# A nanobody against a Pseudobutyrivibrio DUF4176 protein

The starting design is a 117-residue nanobody that sets all three CDR loops against a DUF4176 domain-containing protein from Pseudobutyrivibrio. Every structure and outcome here is computed, and none has been measured.

Target: MENKKWLPLGSVVILDGGIQKLMIVSRGMVIPIRGKEYMFEYGGCVYPQGLVSDRVFYFNEEDIQEVVFKGFADVDDERMEKNLNKWIAEKNIERGKVKLLKGKEQ

Starting nanobody: QVQLAESGGGLVQPGGSLRLSCSASGGTLFIHAMGWYRQAPGKQRELVASILNTPEGDTNYADSVKGRFTISRDNVEKRVYLEMNNLKPEDTAVYYCNAYAFMDSYWGQGTQVTVSS

The two are predicted to dock like this:
Amino acid sequence: MENKKWLPLGSVVILDGGIQKLMIVSRGMVIPIRGKEYMFEYGGCVYPQGLVSDRVFYFNEEDIQEVVFKGFADVDDERMEKNLNKWIAEKNIERGKVKLLKGKEQ
Amino acid sequence: QVQLAESGGGLVQPGGSLRLSCSASGGTLFIHAMGWYRQAPGKQRELVASILNTPEGDTNYADSVKGRFTISRDNVEKRVYLEMNNLKPEDTAVYYCNAYAFMDSYWGQGTQVTVSS
């Protein structure tokens, strides 16, 4: 929890219920939904097309069916992981769910 | 660093319409959410509407404005709009543009909307 292990940027995943590959291009995003702020762990673009637009899929570790490829990670990624975990602990932001994005949780 | 500039506020009669505009500038940060909040005197700031950069362009509205307000985004100009129709005295507030990038949020200075006879 306090020491969450993050998939590196550039990781390629497949989400539950789908076959589309997504490449992780962002980590730790705050999204406002119905007057409350939520955190999503990952943002991904369609693989192999990439960021052909600014459109991004938001998801969390529990939404991942398969990690097809684990991206590059070195000491810079380790430093970023620590910063992300510190930020989550300090902000105490509730994790979002994909259902919330569609307005399903009325 | 993202800078937000709001425009379009003013005085309008009940039943009238206004269009708020907000432009984002000053940065290369990827903006994944933009929206509008409002704060009336003596009340807490509340979300009015938001629009996400999801593939479907997901939007969210406060119940009090559903069917009357519409949020939209102009990707070419990096702008977000709030079309406000059938305005009511209770819509009177300072309206703030808001944007989210990475771990941070950014706020405009606000624009006054006053609905009065």
């Amino acid at each position: 929890m306090e020491n969450k292990k993050w998939l590196p940027l550039g990781s390629v995943v497949i989400l539950d219920g789908g076959i589309q590959k997504l490449m992780i291009v962002s980590r730790g995003m705050v999204i406002p939904i119905r007057g409350k702020e939520y955190m999503f762990e990952y943002g991904g673009c369609v693989y192999p097309q990439g960021l052909v637009s600014d459109r991004v899929f938001y998801f969390n570790e529990e939404d991942i069916q398969e990690v097809v490829f684990k991206g590059f990670a070195d000491v810079d990624d380790e430093r970023m992981e620590k910063n992300l975990n510190k930020w989550i602990a300090e902000k105490n932001i509730e994790r979002g769910k994909v259902k919330l994005l569609k307005g399903k949780e009325q | 660093q993202v800078q937000l500039a709001e425009s379009g506020g003013g005085l309008v009669q009940p039943g009238g319409s206004l269009r708020l505009s907000c432009s984002a500038s000053g940065g290369t940060l990827f903006i994944h959410a933009m929206g509008w909040y409002r704060q009336a005197p003596g009340k807490q700031r509340e979300l009015v509407a938001s629009i996400l950069n999801t593939p479907e362009g997901d939007t969210n509205y406060a119940d009090s404005v559903k069917g009357r307000f519409t949020i939209s985004r102009d990707n070419v100009e990096k702008r977000v709009y709030l079309e406000m129709n059938n305005l009511k005295p209770e819509d009177t507030a300072v309206y703030y543009c808001n944007a989210y990038a990475f771990m941070d949020s950014y706020w405009g200075q606000g624009t006054q909307v006053t609905v009065s006879s």

Numbering is sequential along each chain, not by an antibody scheme. In CDR1, Phe30, His32 and Ala33 touch the target's Met29 to Pro32 strand and its Asp54 to Tyr58 stretch. CDR2 follows that second stretch, and its Glu56 and Asp58 pair with target Lys102. In CDR3, Tyr100 lies on target Val30, Pro32 and Glu37, while Phe102 and Met103 reach a helix. Each mutant is compared with the template, the best design so far.

## Phe30Trp

Our model estimates that Phe30Trp leaves binding about the same, so the template stays. Phe30 packs on target Asp54 and Val56. The larger indole keeps Val56, reaches Met29 and hydrogen-bonds to the Asp54 backbone. Binder Asn53 meanwhile loses target Tyr58, so gains and losses may cancel.

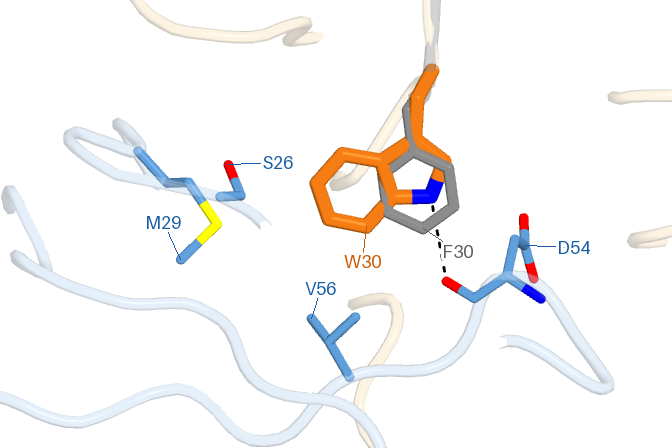
Phe30Trp near target Met29, Asp54 and Val56, with the old side chain gray, the new one orange and target residues blue. Dashes in these pictures mark polar contacts in a single prediction; the description keeps to bonds found in a majority of the models.

## Asn53Met

The Asn53Met mutant shows much poorer predicted binding, with no reliable pose. In the template, Asn53 hydrogen-bonds to target Tyr58 and the Asp54 backbone, and pairs its own backbone with Val56. Methionine is longer and has no side-chain amide, so it probably cannot sustain this polar network.

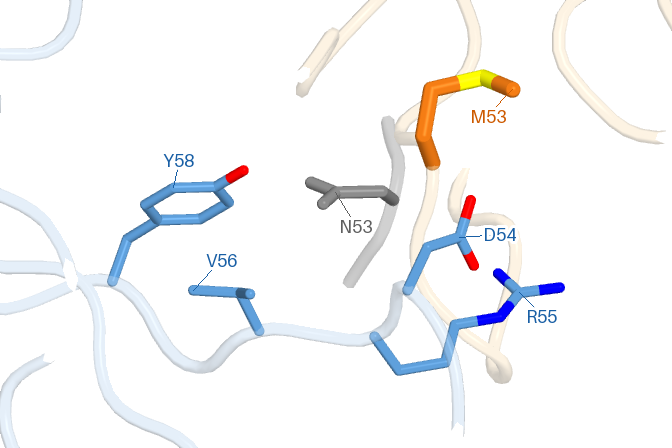
Asn53Met laid onto the earlier pose, by target Asp54, Val56 and Tyr58.

## Phe30Leu + Glu56Asp + Asp58Thr

Under Phe30Leu + Glu56Asp + Asp58Thr, the interface is expected to become much stronger, and this mutant becomes the template. Leu30 keeps the phenylalanine's contacts. Both salt bridges to target Lys102 disappear: Asp56 only grazes Gly103 and Lys104, while Thr58 packs on Leu101 and Gly103 and hydrogen-bonds to the Leu101 backbone. A close fit may be worth more here than charge pairing, though no substitution is tested alone.

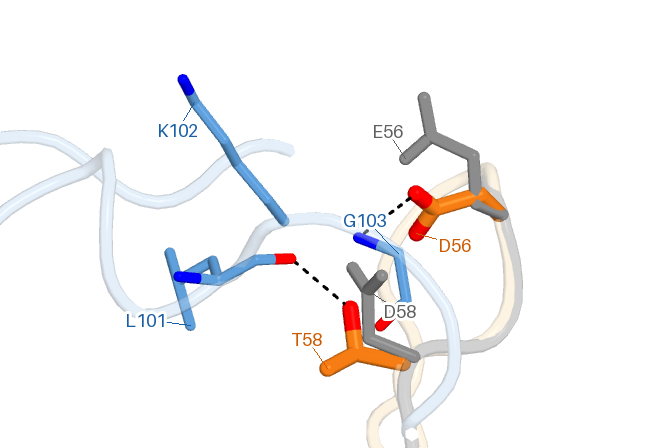
Asp58Thr and Glu56Asp beside target Leu101, Lys102 and Gly103.

## Leu52Phe + Asn53Gly + Pro55Ser

Leu52Phe + Asn53Gly + Pro55Ser leaves the modelled hold on the target far looser, and the binder cannot be placed with confidence. The original residues contact target Ile31 and the Asp54 to Tyr58 stretch. Glycine removes the amide, and both it and the loss of proline probably make CDR2 more flexible.

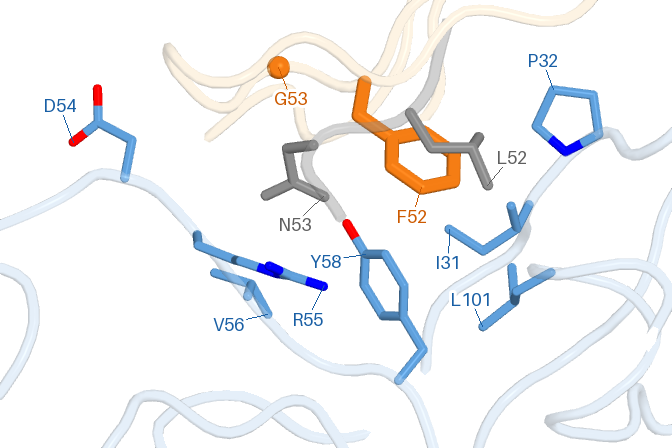
Leu52Phe and Asn53Gly near target Ile31, Asp54 and Tyr58.

## Asn53Gln + Thr59Glu

The computed call on Asn53Gln + Thr59Glu is strongly unfavorable. Gln53 still bonds to the target backbone but loses Tyr58, suggesting that an amide one carbon longer fits differently. Glu59 trades bonds to the target's Glu105 backbone for a salt bridge with Lys104. In CDR3, Phe102 also loses several contacts.

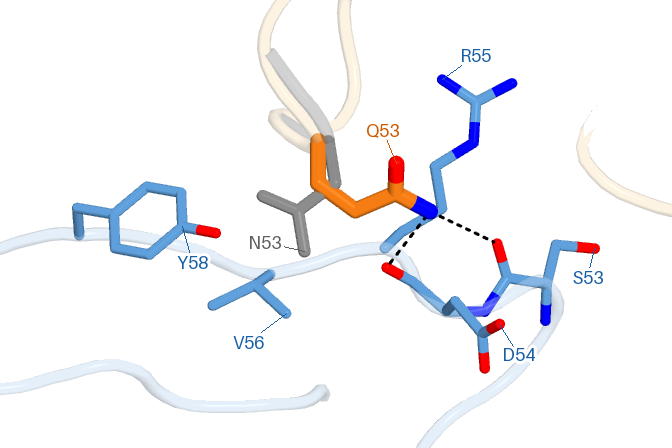
Asn53Gln beside target Ser53, Asp54 and Tyr58.

## Asp56Glu + Gly57Glu

Our model estimates that Asp56Glu + Gly57Glu boosts binding, and both enter the template. Position 56, back to its original residue, still only brushes the target. Gly57 had little contact, whereas Glu57 packs on target Arg55 and forms a salt bridge with it. An acid suits this basic patch and is the likelier contributor, although it is not isolated.

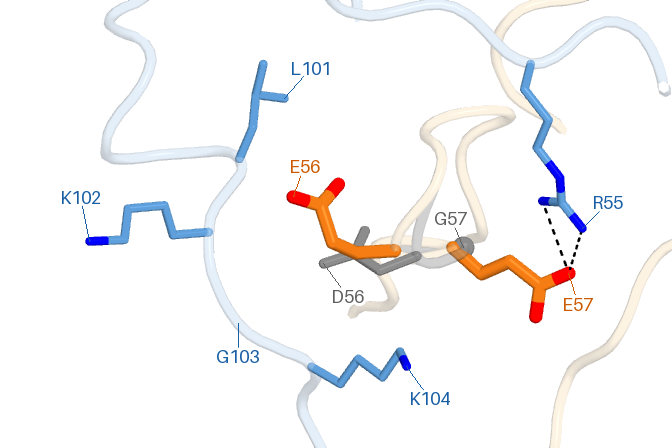
Gly57Glu and Asp56Glu near target Arg55 and Lys104.

## Ala33Met + Thr54Lys + Phe102Leu

The Ala33Met + Thr54Lys + Phe102Leu mutant shows poorer predicted binding. Met33 adds target Ile31 to its Pro32 contact, but Lys54 loses the backbone bond to target Arg55. Leu102 keeps its backbone pairing with target Val30 while giving up the ring's packing on Gly28, Met80, Leu84 and Trp87. Leucine may be too small to span that hydrophobic surface.

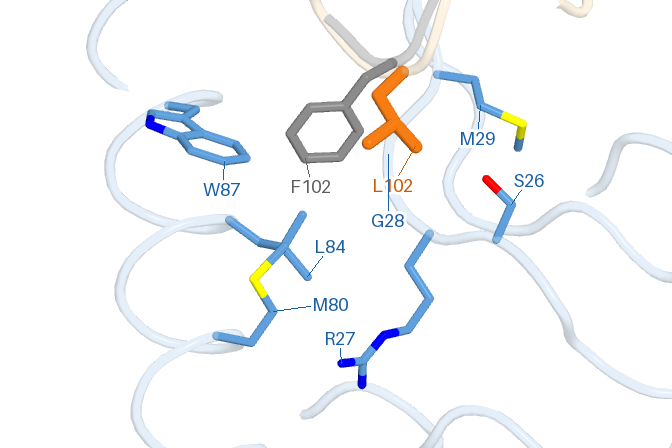
Phe102Leu near target Gly28, Met80, Leu84 and Trp87.

## Leu52Phe

Under Leu52Phe alone, the interface is expected to become much weaker. Leu52 packs only on target Ile31, while the ring also touches Pro32, Ile33 and Leu101. Across the interface, binder Asp104 loses its salt bridge with target Lys91. The extra bulk may shift the binder's seating, so more contact need not mean a better fit.

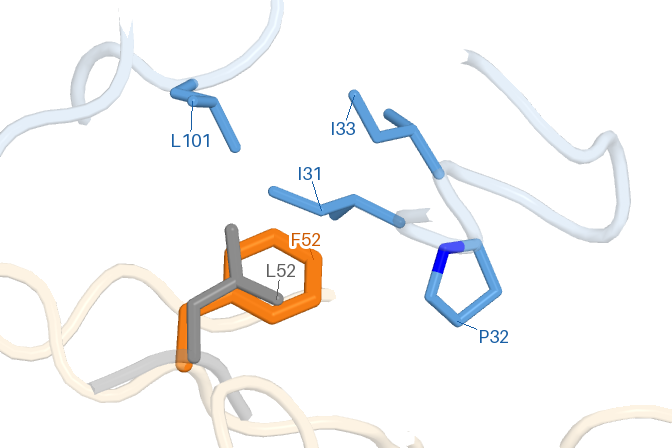
Leu52Phe among target Ile31, Pro32, Ile33 and Leu101.

## Ala33Ser

Ala33Ser tightens the modelled hold on the target and joins the template. Serine packs on target Pro32 just as alanine does, with no new hydrogen bond, and binder Thr59 loses its backbone pairing with target Glu105. These contacts do not explain the gain.

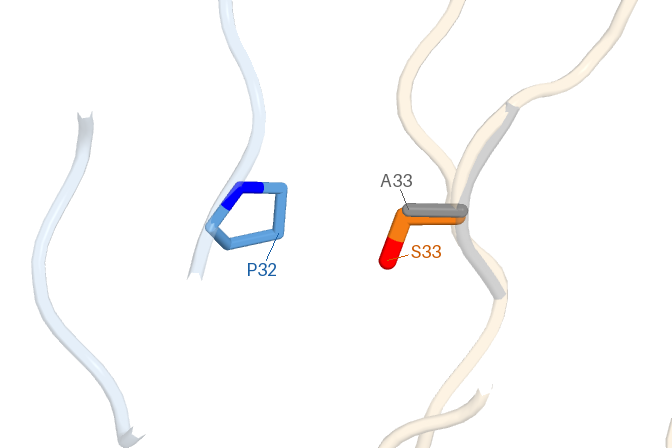
Ala33Ser against target Pro32.

## Ser33Tyr + Glu56Leu + Phe102Gly

The computed call on Ser33Tyr + Glu56Leu + Phe102Gly is strongly unfavorable. Tyr33 adds bulk but still touches only target Pro32, and Leu56 has no lasting contact. Gly102 retains the backbone bond to target Val30 but has nothing to lay on Gly28, Leu84 and Trp87, which plausibly accounts for part of the drop.

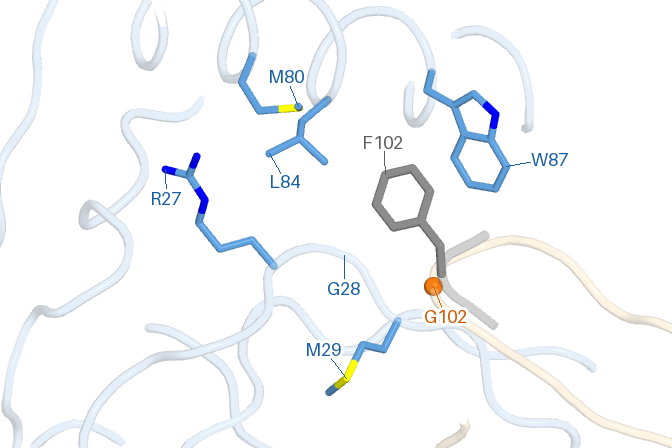
Phe102Gly near target Gly28, Leu84 and Trp87.

## Thr59Tyr

Our model estimates that Thr59Tyr sharply diminishes binding. Thr59 hydrogen-bonds to the backbone of target Glu105, whereas tyrosine merely grazes Gln106. Binder His32 also loses its bond to target Val30, and Asn53 loses target Tyr58. The short hydroxyl side chain seems to secure the target's tail in a way the long ring cannot.

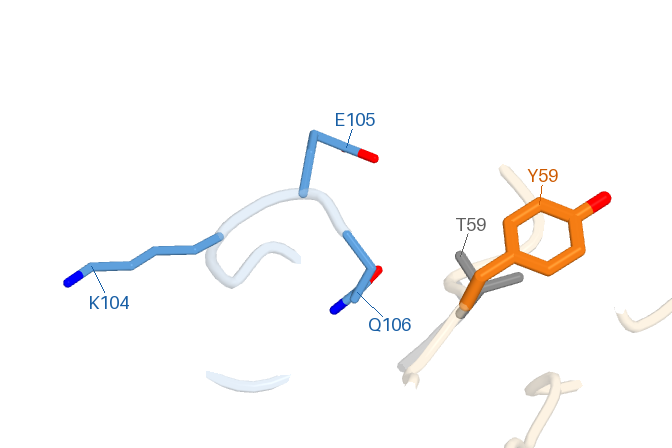
Thr59Tyr beside target Lys104, Glu105 and Gln106.

## Glu57Phe + Thr59Asp + Phe102Leu

The Glu57Phe + Thr59Asp + Phe102Leu mutant shows poorer predicted binding. Phe57 still packs on target Arg55 but forfeits the salt bridges to Arg55 and Lys104. Asp59 picks up the Lys104 bridge and keeps the bond to the Glu105 backbone. Leu102 again misses the target helix, and the relocated charge apparently does not cover these losses.

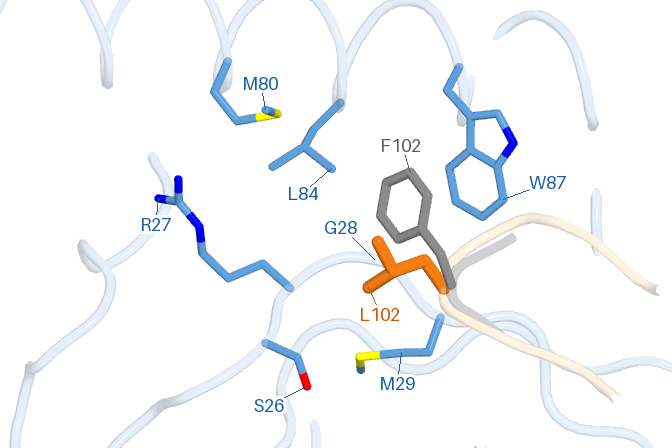
Phe102Leu near target Gly28, Leu84 and Trp87.

## Leu52Ile + Asn53Ser

Under Leu52Ile + Asn53Ser, the interface is expected to become weaker. Ile52 keeps target Ile31 and adds Leu101. Ser53 preserves only the backbone pairing with target Val56, probably because it is too short to bridge Asp54 and Tyr58. Binder His32 and Asn60 lose hydrogen bonds as well.

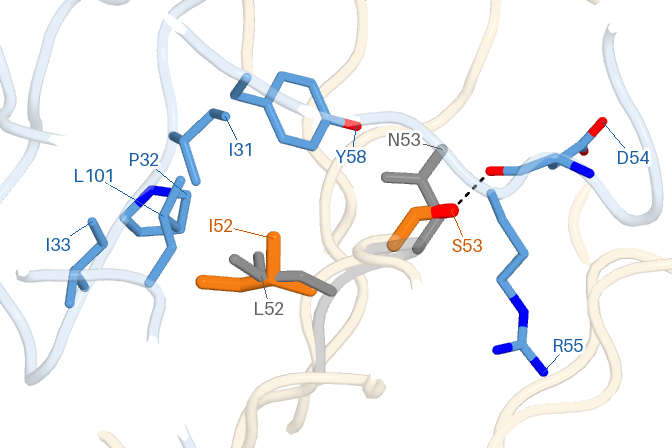
Asn53Ser and Leu52Ile near target Ile31, Asp54, Tyr58 and Leu101.

## Pro55Gly + Tyr100Asp + Phe102Tyr

Pro55Gly + Tyr100Asp + Phe102Tyr leaves the modelled hold far looser, with no dependable pose. Gly55 removes the proline that packs on target Phe57. Asp100 replaces a ring that covers target Val30 and Pro32 and bonds to Glu37, which an acid could repel. Tyr102 brings a hydroxyl to a hydrophobic site. Any of these may contribute.

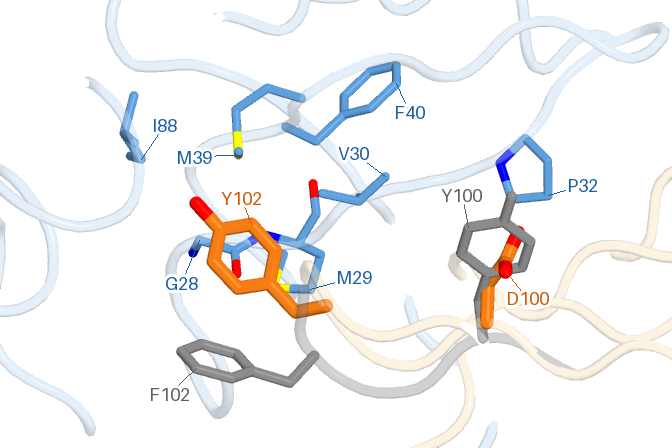
Phe102Tyr and Tyr100Asp laid onto the earlier pose, near target Gly28, Val30 and Pro32.

## Leu30Val + Thr54Val

The computed call on Leu30Val + Thr54Val is strongly unfavorable. The shorter Val30 no longer reaches target Leu51 and Asp54. Val54 still packs on target Tyr58 but loses the backbone bond to Arg55, and binder Asn53 loses Tyr58. Valine has threonine's shape, so the hydroxyl may help set this loop, though its effect cannot be separated from that of position 30.

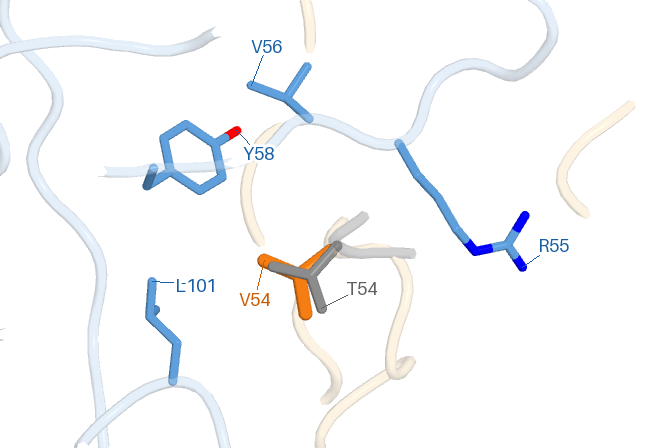
Thr54Val beside target Arg55, Val56 and Tyr58.

## Thr54Asp + Phe102Asp

Our model estimates that Thr54Asp + Phe102Asp greatly diminishes binding. Both aspartates keep their backbone bonds, but Asp54 stops packing on target Tyr58, and Asp102 leaves Gly28, Leu84 and Trp87. Small charged side chains are probably poor partners for these largely nonpolar surfaces.

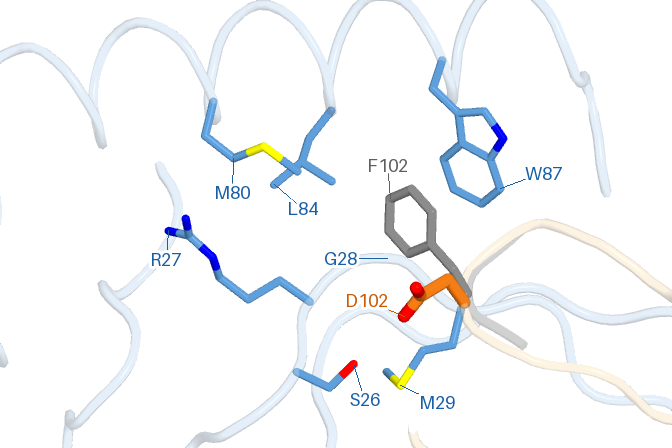
Phe102Asp near target Gly28, Leu84 and Trp87.

## Thr58Pro + Phe102Leu

The Thr58Pro + Phe102Leu mutant shows poorer predicted binding. Proline has no hydrogen-bond donor and only skims target Leu101, where threonine both bonds and packs. Leu102 touches target Met29 instead of the helix. Binder Asn60 also loses its bonds to target Arg34 and Glu105.

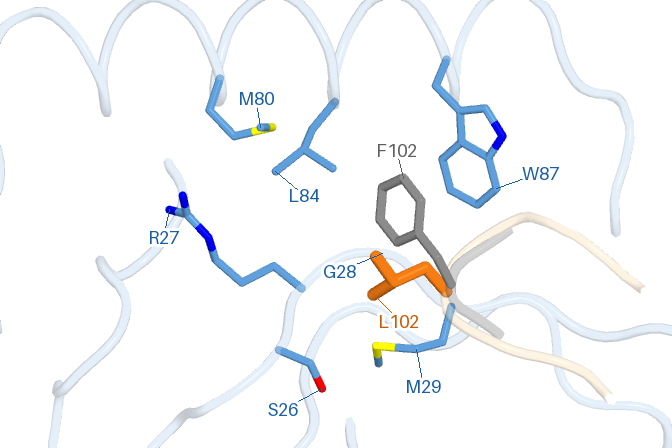
Phe102Leu near target Met29, Leu84 and Trp87.

## Thr54Leu + Tyr100Thr

Under Thr54Leu + Tyr100Thr, the interface is expected to become much weaker, and no trustworthy pose emerges. Leu54 puts a larger, nonpolar side chain where threonine meets target Arg55 and Tyr58. Thr100 is probably too short to cover target Val30 and Pro32 and still reach Glu37.

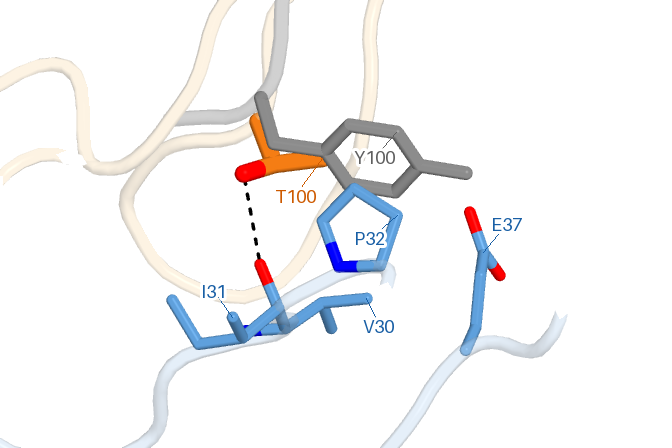
Tyr100Thr near target Val30, Pro32 and Glu37.

## The final design and what the target wants

The best design carries Phe30Leu + Ala33Ser + Gly57Glu + Asp58Thr, with position 56 restored to glutamate. It is predicted to bind far better than the start, and its interface is modelled with confidence.

Final nanobody: QVQLAESGGGLVQPGGSLRLSCSASGGTLLIHSMGWYRQAPGKQRELVASILNTPEETTNYADSVKGRFTISRDNVEKRVYLEMNNLKPEDTAVYYCNAYAFMDSYWGQGTQVTVSS

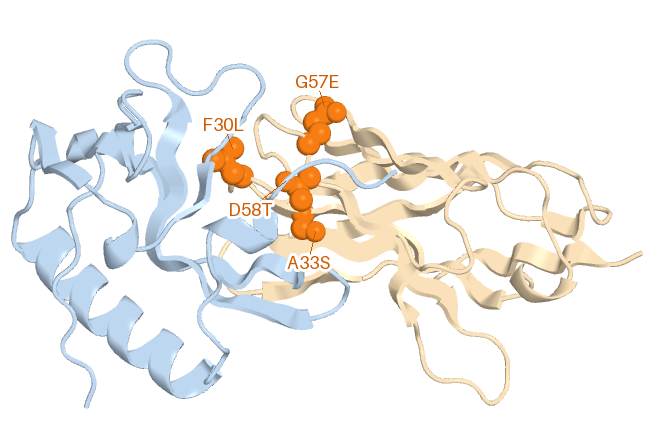
The final complex, target pale blue and binder pale orange, with side chains that differ from the start as orange spheres.

The predictions favor a closely fitted CDR2: leucine at 52 on target Ile31, asparagine at 53 between target Asp54 and Tyr58, and threonine at 54 and proline at 55 along the same stretch. They also favor an acid at binder position 57 for target Arg55 and Lys104, and threonines at 58 and 59 to bond to the backbone of the target's tail.

In CDR3, they favor Tyr100 over target Val30, Pro32 and Glu37, and Phe102 against target Leu84 and Trp87, although both are only ever changed alongside other positions. In CDR1, they favor a small serine at 33 and a hydrophobic residue at 30 long enough to reach target Asp54.

The clearest substitutions to avoid are phenylalanine at 52, methionine at 53 and tyrosine at 59, each predicted to be very costly alone. Added bulk or an extra salt bridge is not expected to help by itself if the existing packing and backbone bonds are lost.